# Side-chain replacements in a minibinder against a SLAP domain-containing protein

The target was a SLAP domain-containing protein from Bacillales.

Target sequence: MQQLQFEASWDKALAAEDRLEIKRIFDETKRHDQSDIVFTPIREANNHEEALLVTVLVHNFTNESLSFQNTRLLYSIQGEVIAEETFTLPALSIPHKTSMPWTFIFPKGSYQQQSDIVNGHIRLI

Starting binder: GVLRVETDDPKIAAKALKIALKLGIKNIYIKLEKKNRKVMSKIRKELKKIIRKDDDINIFFHYKDDKYSSLLIPHV

Modelled complex:
């Protein structure tokens, strides 16, 4: 019932081992009786511009497609809000009952500097 | 195209970037030996000397103990 899909650029660029790991995470976290949006954590990283990169599996458990237009997301670690950013993502459209991986970018200055930014969670506001 | 390099050395990172630009490789993963903001800052400074505003390049930092090799595909 729930389907795993990859946006076109992800399909083109993912290493085989990472694709398998995303499939494993999908199989462990898919739920058939939920009707909400869930962001399952995958990893954090930084780029050359000091942005915080948060990779998640976005589960759309609803009966409607999900898109991001001026959509506010919070990134929290153990209940402490580390970052908030508004996203408009025309390349990302997640069909009903579909999960897709995505990397959300929190620019330099939009997140609290901490020695260990790991194991955080994204939430819709 | 992806280019992967394991280094804490800004000069080695810069060499990898020059190779990627010459070959048209758009995604570079730099694996750091240790999580260290000063090391990352030195590398970023060296890379900024090379990157031009219109270069289509993405440079990602990750650490030796990170089990993922490619899971950072930003979409602009």
């Amino acid at each position: 019932m729930q389907q795993l899909q990859f946006e076109a650029s992800w399909d083109k660029a993912l290493a085989a081992e990472d694709r398998l790991e995303i499939k494993r995470i999908f199989d462990e976290t898919k739920r058939h009786d939920q009707s909400d949006i869930v962001f399952t954590p995958i990893r954090e990283a930084n780029n050359h511009e000091e942005a915080l990169l948060v990779t998640v599996l976005v589960h759309n458990f609803t009966n409607e497609s999900l898109s991001f237009q001026n959509t506010r997301l919070l990134y929290s670690i153990q209940g402490e809000v580390i970052a908030e950013e508004t996203f408009t993502l025309p390349a990302l459209s997640i069909p009903h009952k579909t999960s897709m991986p995505w990397t959300f970018i929190f620019p330099k200055g939009s997140y609290q500097q901490q020695s260990d930014i790991v194991n955080g969670h994204i939430r819709l506001i | 195209g992806v280019l992967r390099v394991e280094t804490d050395d800004p000069k080695i990172a810069a060499k990898a970037l020059k190779i990627a630009l010459k070959l048209g490789i758009k995604n570079i993963y730099i694996k750091l030996e240790k999580k260290n903001r000063k090391v990352m800052s030195k590398i970023r400074k060296e890379l900024k000397k090379i990157i031009r505003k219109d270069d289509d390049i993405n440079i990602f930092f990750h650490y030796k103990d990170d089990k993922y090799s490619s899971l950072l595909i930003p979409h602009v």

All structures and outcomes here came from computed predictions of the interface, with no experimental measurement behind them.

## The pairing strand and the C-terminal loop

The first variant, I59L in the binder's third strand, underperformed the starting design in silico. I59 had paired its backbone with target H48 and rested against that residue. With leucine, the binder could not be placed reliably. Isoleucine branches next to the backbone and suits strands better, which may explain why such a conservative replacement mattered.

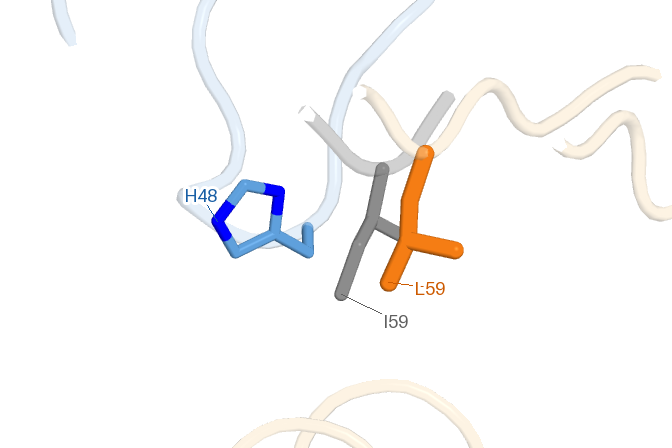
I59L, with the old side chain in gray, the new one in orange and target H48 in blue. These views use one predicted model apiece and draw its polar contacts as dashes; the text follows the consensus of the predictions, so the two can differ.

R37L/Y63F/L71Y, spanning the binder's second helix, third strand and C-terminal loop, was a predicted loss against the start. R37 had hydrogen-bonded to the backbone of target Q114, which a leucine side chain cannot do. Y63 had no consistent partner, and L71 only grazed target D18, R43, T55 and T103. No dependable complex emerged, and the blame could not be assigned.

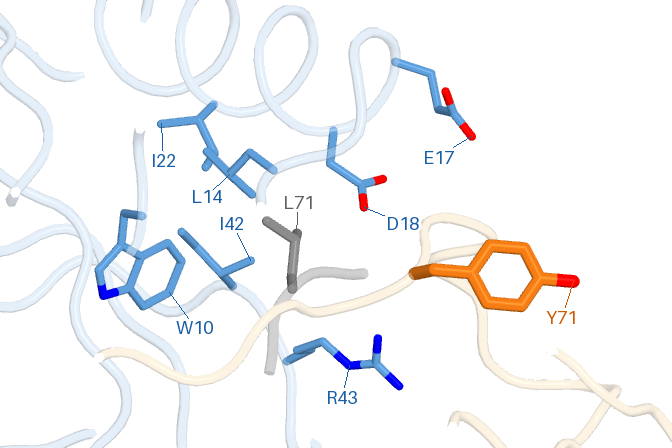
L71Y, overlaid on the earlier design's pose, near target W10, L14, D18 and R43.

Y68R/L72Y, both in the binder's C-terminal loop, was predicted to diminish binding relative to the start. Y68 had lain against target E21, I42 and R43, and L72 against the same arginine. The variant's placement was uncertain. A new positive charge near target R43 may have been unwelcome, but the bulkier residue at 72 could also have contributed.

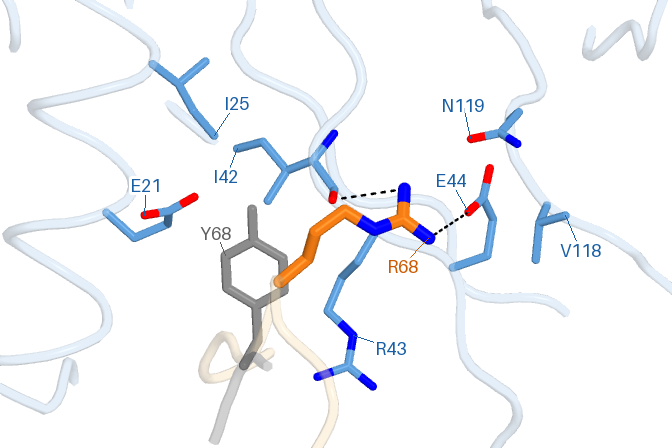
Y68R among target E21, I25, I42 and R43.

L72E alone outperformed the start in silico and became the best design so far. Where leucine had merely leaned on target R43, glutamate formed a salt bridge with it and also contacted target A45 and L53. Binder H62 gained a hydrogen bond to the same arginine, and binder S70 settled against target L14 and A15. Glutamate probably suited this spot because it offers both a complementary charge and a short nonpolar stem.

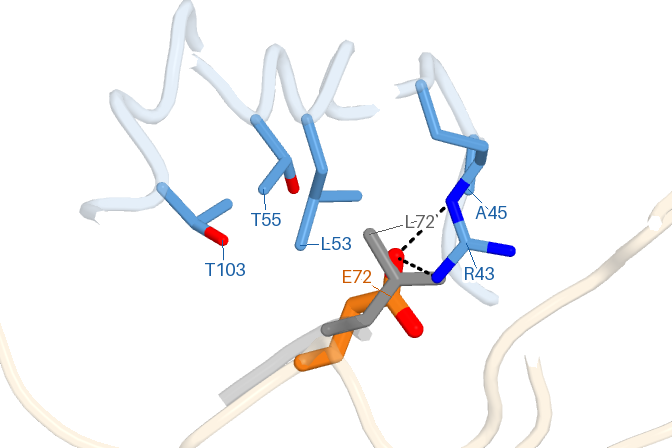
L72E beside target R43, A45 and L53.

Adding Y68F to that design left predicted binding about the same, and it was not kept. Phenylalanine covered target D18, E21, I42 and R43 as tyrosine had, suggesting that the hydroxyl was dispensable. Elsewhere, binder R44 gained a salt bridge with target E50, while binder S70 let go of target L14 and A15.

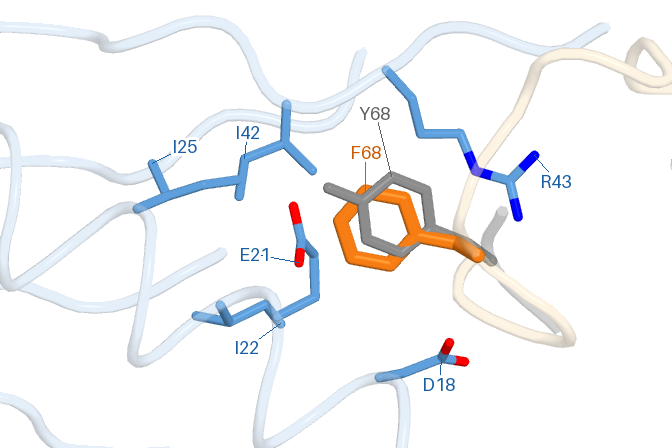
Y68F with target D18, E21, I42 and R43.

## The second helix and the surrounding strand and loops

R37N, in the binder's second helix, brought a large predicted gain and joined L72E in the best design so far. The contacts did little to explain it. Arginine had by now only brushed target Q113, Q114 and S115, and asparagine only brushed S115. Binder L71 traded target D18 for W10, and binder H62 lost its hydrogen bond to target R43. Removing a long, charged side chain that lacked a firm partner may have helped.

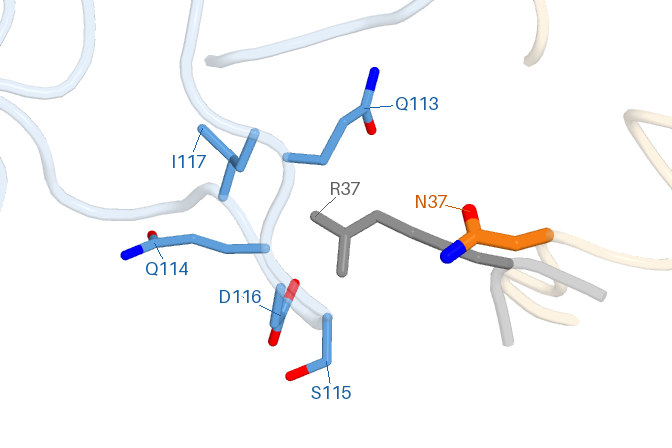
R37N alongside target Q113 through I117.

K35Y/Y68F/S70G, all in binder loops, underperformed the best design so far in silico. Position 35 exchanged a salt bridge with target D116 for a hydrogen bond to the target's Q114 backbone and contact along S115 to I117. F68 retained the ring's neighbors. G70 kept a backbone hydrogen bond to target D18, but lost serine's side-chain bond to it and the contacts with target L14 and A15. Since Y68F alone had been neutral, the other replacements were the likelier causes.

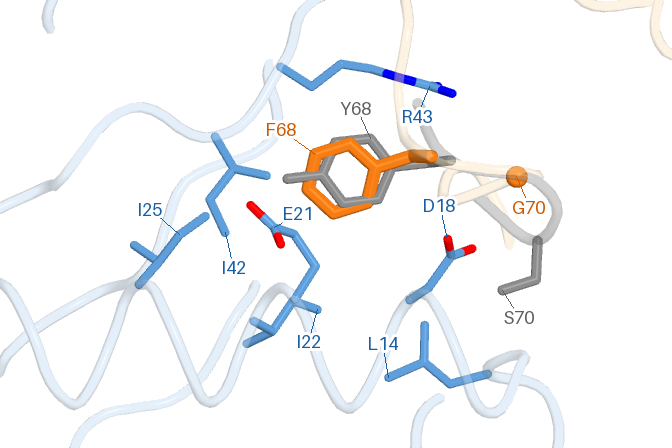
Y68F/S70G near target L14, D18, E21 and R43.

A large predicted loss followed H62V, in the binder's third strand. Histidine had been in only light contact with target R43, and valine was similarly peripheral to target R43 and A45. Binder S70 drew away from target L14 and A15, although binder M40 and Y63 gained contact with target N46. These mixed changes did not account for the size of the drop.

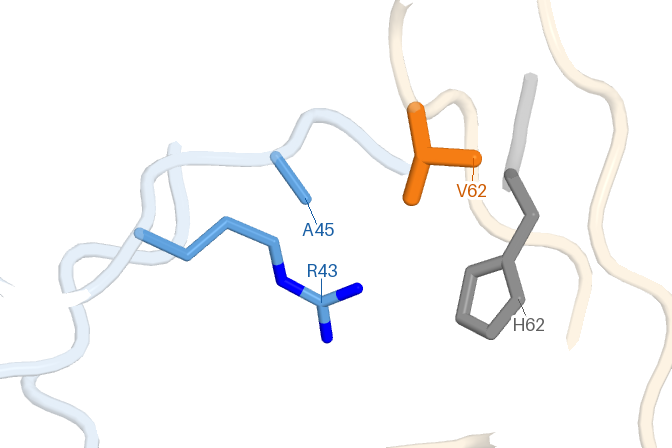
H62V next to target R43 and A45.

K35R/R44L/D66W was predicted to diminish binding sharply. Binder residue 35 moved its salt bridge from target D116 to E44. In the second helix, L44 stayed against target H48 and E50 but lacked arginine's hydrogen bond to the target's N47 backbone. In the loop, W66 touched target R43, E44 and N119 but gave up aspartate's salt bridge with R43. The binder shifted, and its K67 parted from target E21. Disrupted charge pairing was a plausible cause, though no replacement was tested alone.

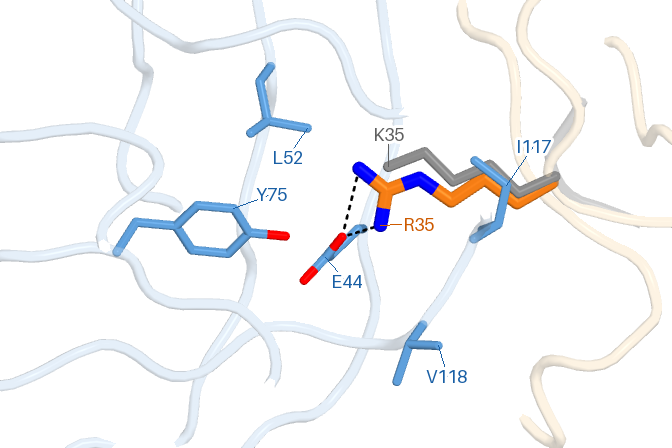
K35R, with the old binder overlaid on the new pose, near target E44, I117 and V118.

K35Y/Y63R produced a predicted gain and was carried forward with R37N/L72E. Y35 gave up the salt bridge to target D116, instead hydrogen-bonding to the backbone of target N46 and resting on target I117. In the third strand, Y63 had only skimmed target N46, whereas R63 reached the backbone of target I117. Binder N37 also gained hydrogen bonds to target Q113 and the Q114 backbone. Together, the replacements seemed to secure this target loop, but their shares could not be separated.

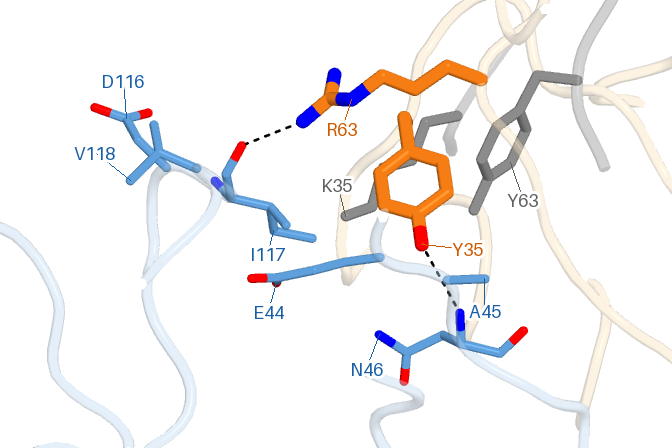
K35Y/Y63R with target N46, D116 and I117.

N37H performed on a par with this new best design in silico, so asparagine stayed. Histidine preserved the hydrogen bonds to target Q113 and the Q114 backbone, and added packing against target Q113 and I117. Either polar side chain apparently served, and the extra contact brought no clear benefit.

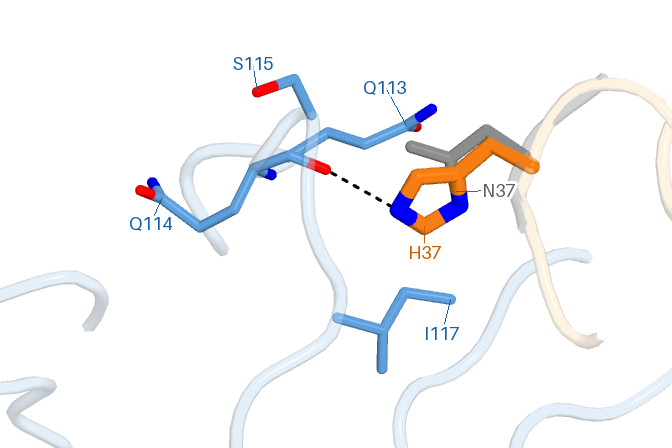
N37H beside target Q113, Q114 and I117.

## The surface around target R43

E72G was predicted to diminish binding compared with the best design so far. Without a side chain, this binder position lost its salt bridge to target R43 and only grazed target T55 and T103. Binder R63 gained a salt bridge with target D116, but binder Y35 slipped off target I117. The result supported a role for the glutamate's charge, although glycine may also have loosened the loop.

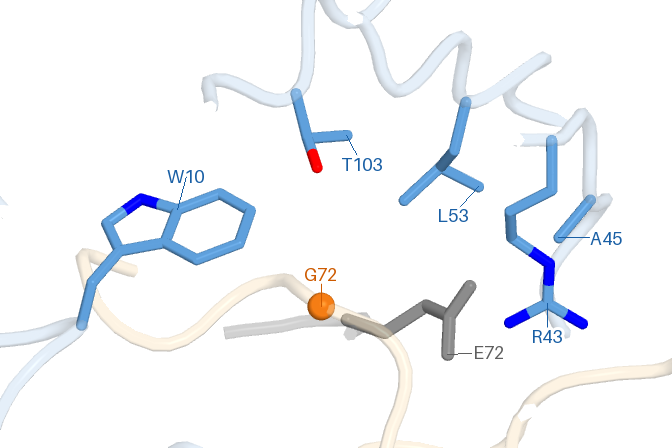
E72G near target R43, A45, L53 and T103.

H62V/Y68F/S70G outperformed the best design so far in silico, and all three replacements were kept. V62 lost histidine's hydrogen bond to target R43, F68 held the same neighbors as tyrosine, and G70 retained only its backbone bond to target D18. The gains appeared farther along, where binder H75 met target W10 and hydrogen-bonded to it and to the backbone of target T103. Perhaps the combination let the tail settle differently. Context evidently mattered, since H62V alone had been a large predicted loss, and Y68F/S70G had been part of a losing variant.

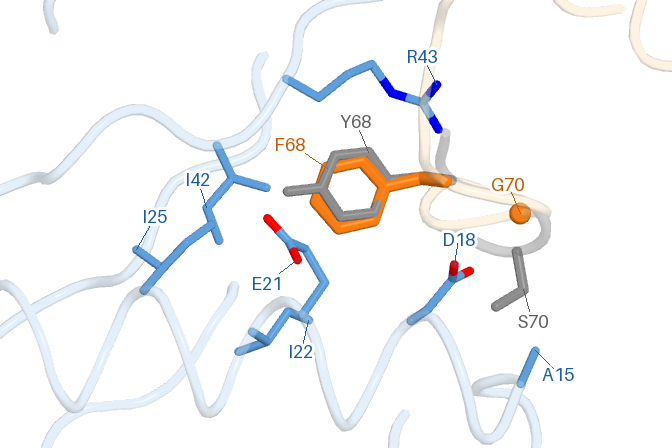
Y68F/S70G among target A15, D18, I42 and R43.

Against that design, N37D/V62A/E72H was a large predicted loss. D37 lost asparagine's hydrogen bonds to target Q113 and Q114, consistent with a carboxylate being unable to donate them. A62 remained marginal to the interface. H72 left target R43 for target S9, W10, A13 and T103. The missing hydrogen bonds and salt bridge may both have contributed.

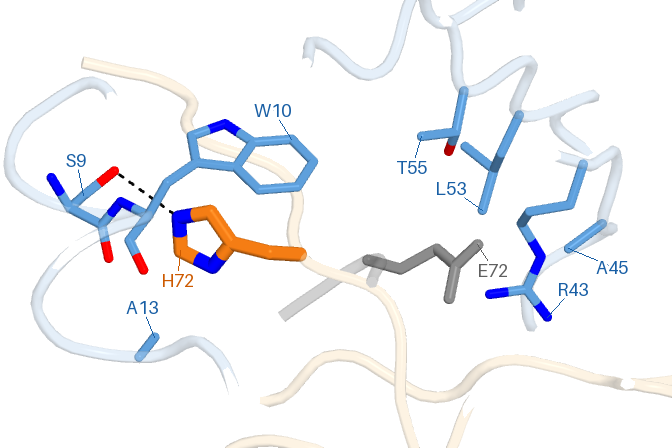
E72H with target S9, W10, A13 and R43.

Y35A/E72L underperformed in silico. A35 paired its backbone with target I117 but lost tyrosine's hydrogen bond to target N46. L72 lay against target W10, R43 and T55 with no charge to offer the arginine, and binder R63 lost its bond to target I117. This agreed with the earlier preference for glutamate over leucine, though Y35A could have shared the cost.

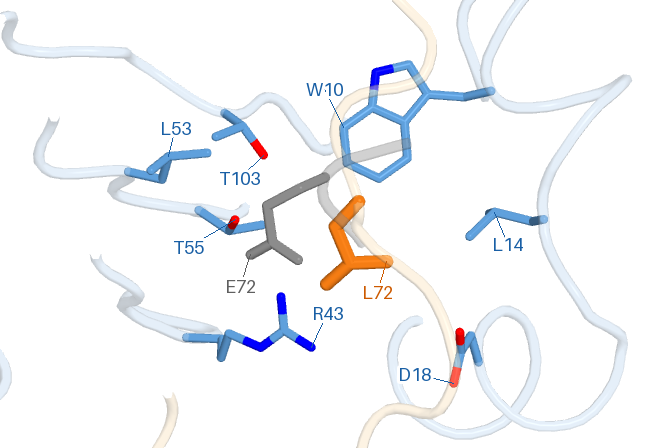
E72L near target W10, R43, T55 and T103.

## The strand along target N46 to H48

I57Q/I59N/E72L was predicted to diminish binding greatly. Binder I57, in the loop before the third strand, had only brushed target H48, while I59 had both hydrogen-bonded and nestled against it. The variant had no reliable binding geometry. Asparagine is polar and a poor strand former, so it may have weakened that pairing just as E72L removed the charge facing target R43.

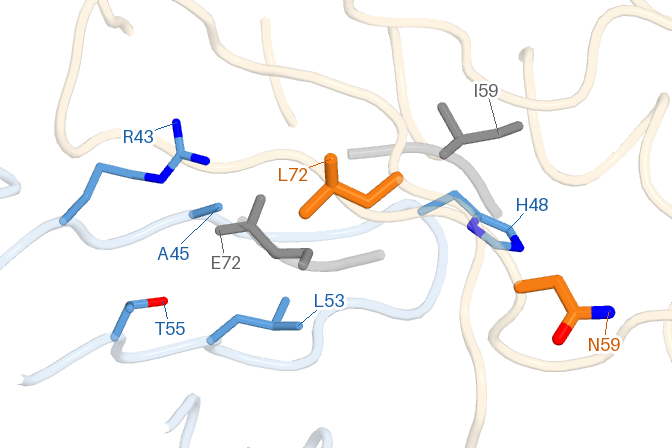
I59N/E72L, overlaid on the earlier design's pose, with target R43, A45, H48 and L53.

F61I/K67R gave a predicted loss. In the binder's strand, I61 preserved the backbone pairing with target N46 but lost phenylalanine's contact with target N47, as did neighboring binder F60. In the loop, R67 formed a salt bridge with target E21, which lysine had only lightly touched. The new ion pair may not have made up for thinner packing along the strand.

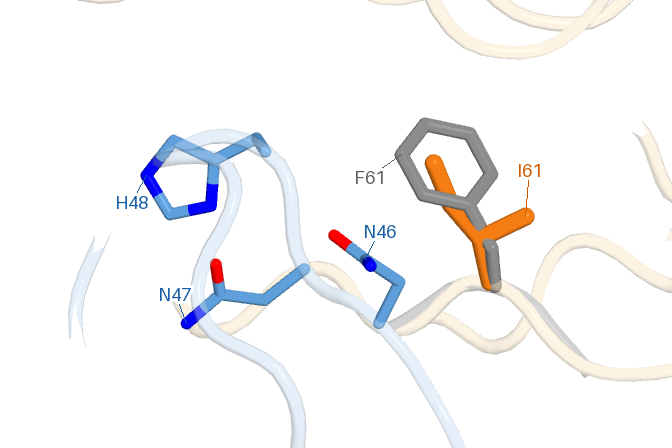
F61I beside target N46, N47 and H48.

N37F/I59Q/I73N underperformed by a wide margin in silico. Phenylalanine could not supply binder N37's side-chain hydrogen bonding to target Q113 and Q114, and glutamine replaced the branched residue at target H48. Binder I73, in the tail, had scarcely reached target A13. The complex could not be modelled with confidence, so the cause remained uncertain.

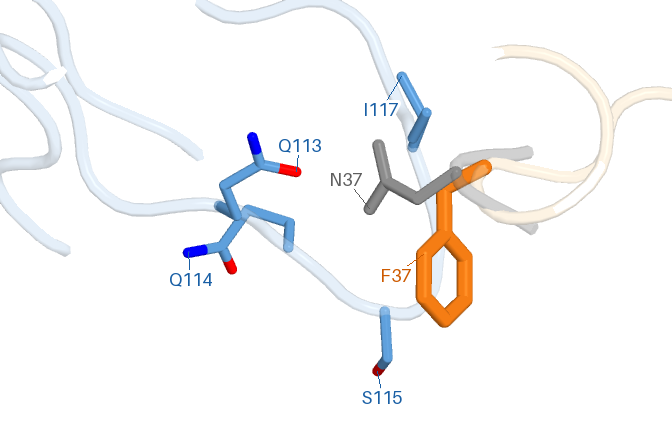
N37F, overlaid on the earlier design's pose, near target Q113, Q114, S115 and I117.

## The whole interface

The best design overall carried K35Y/R37N/H62V/Y63R/Y68F/S70G/L72E. It far outperformed the start in silico, and its interface was predicted with confidence.

Final binder: GVLRVETDDPKIAAKALKIALKLGIKNIYIKLEKYNNKVMSKIRKELKKIIRKDDDINIFFVRKDDKFSGLEIPHV

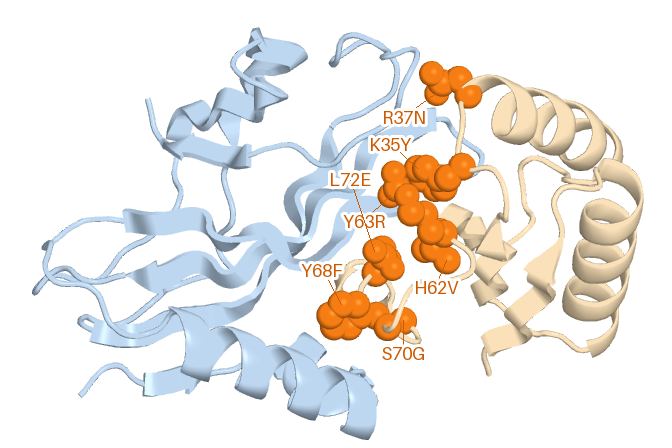
The final complex, with the target in pale blue, the binder in pale orange and side chains that differ from the start as orange spheres.

The predictions favored a binder strand paired with target N46 and H48, carrying isoleucine at 59 and phenylalanines at 60 and 61, with binder R44 alongside. Target R43 was best met by acidic binder residues, E72 and D66, and by an aromatic ring at binder position 68. Binder S69 and G70 hydrogen-bonded to target D18, while binder P74 and H75 covered target W10.

Facing the target loop from Q113 to I117, the predictions preferred a modestly sized hydrogen-bond donor at binder position 37, either asparagine or histidine, along with the binder's Y35 and R63 as a pair. Binder V62 and G70 were favored only together with F68, after that pair was in place.

The predictions argued most directly against replacing binder I59, even with leucine, removing the acid at 72, or keeping arginine at 37. Variants with an acidic or hydrophobic residue at 37, or without binder R44, F61 or D66, also fared worse, though always alongside other replacements.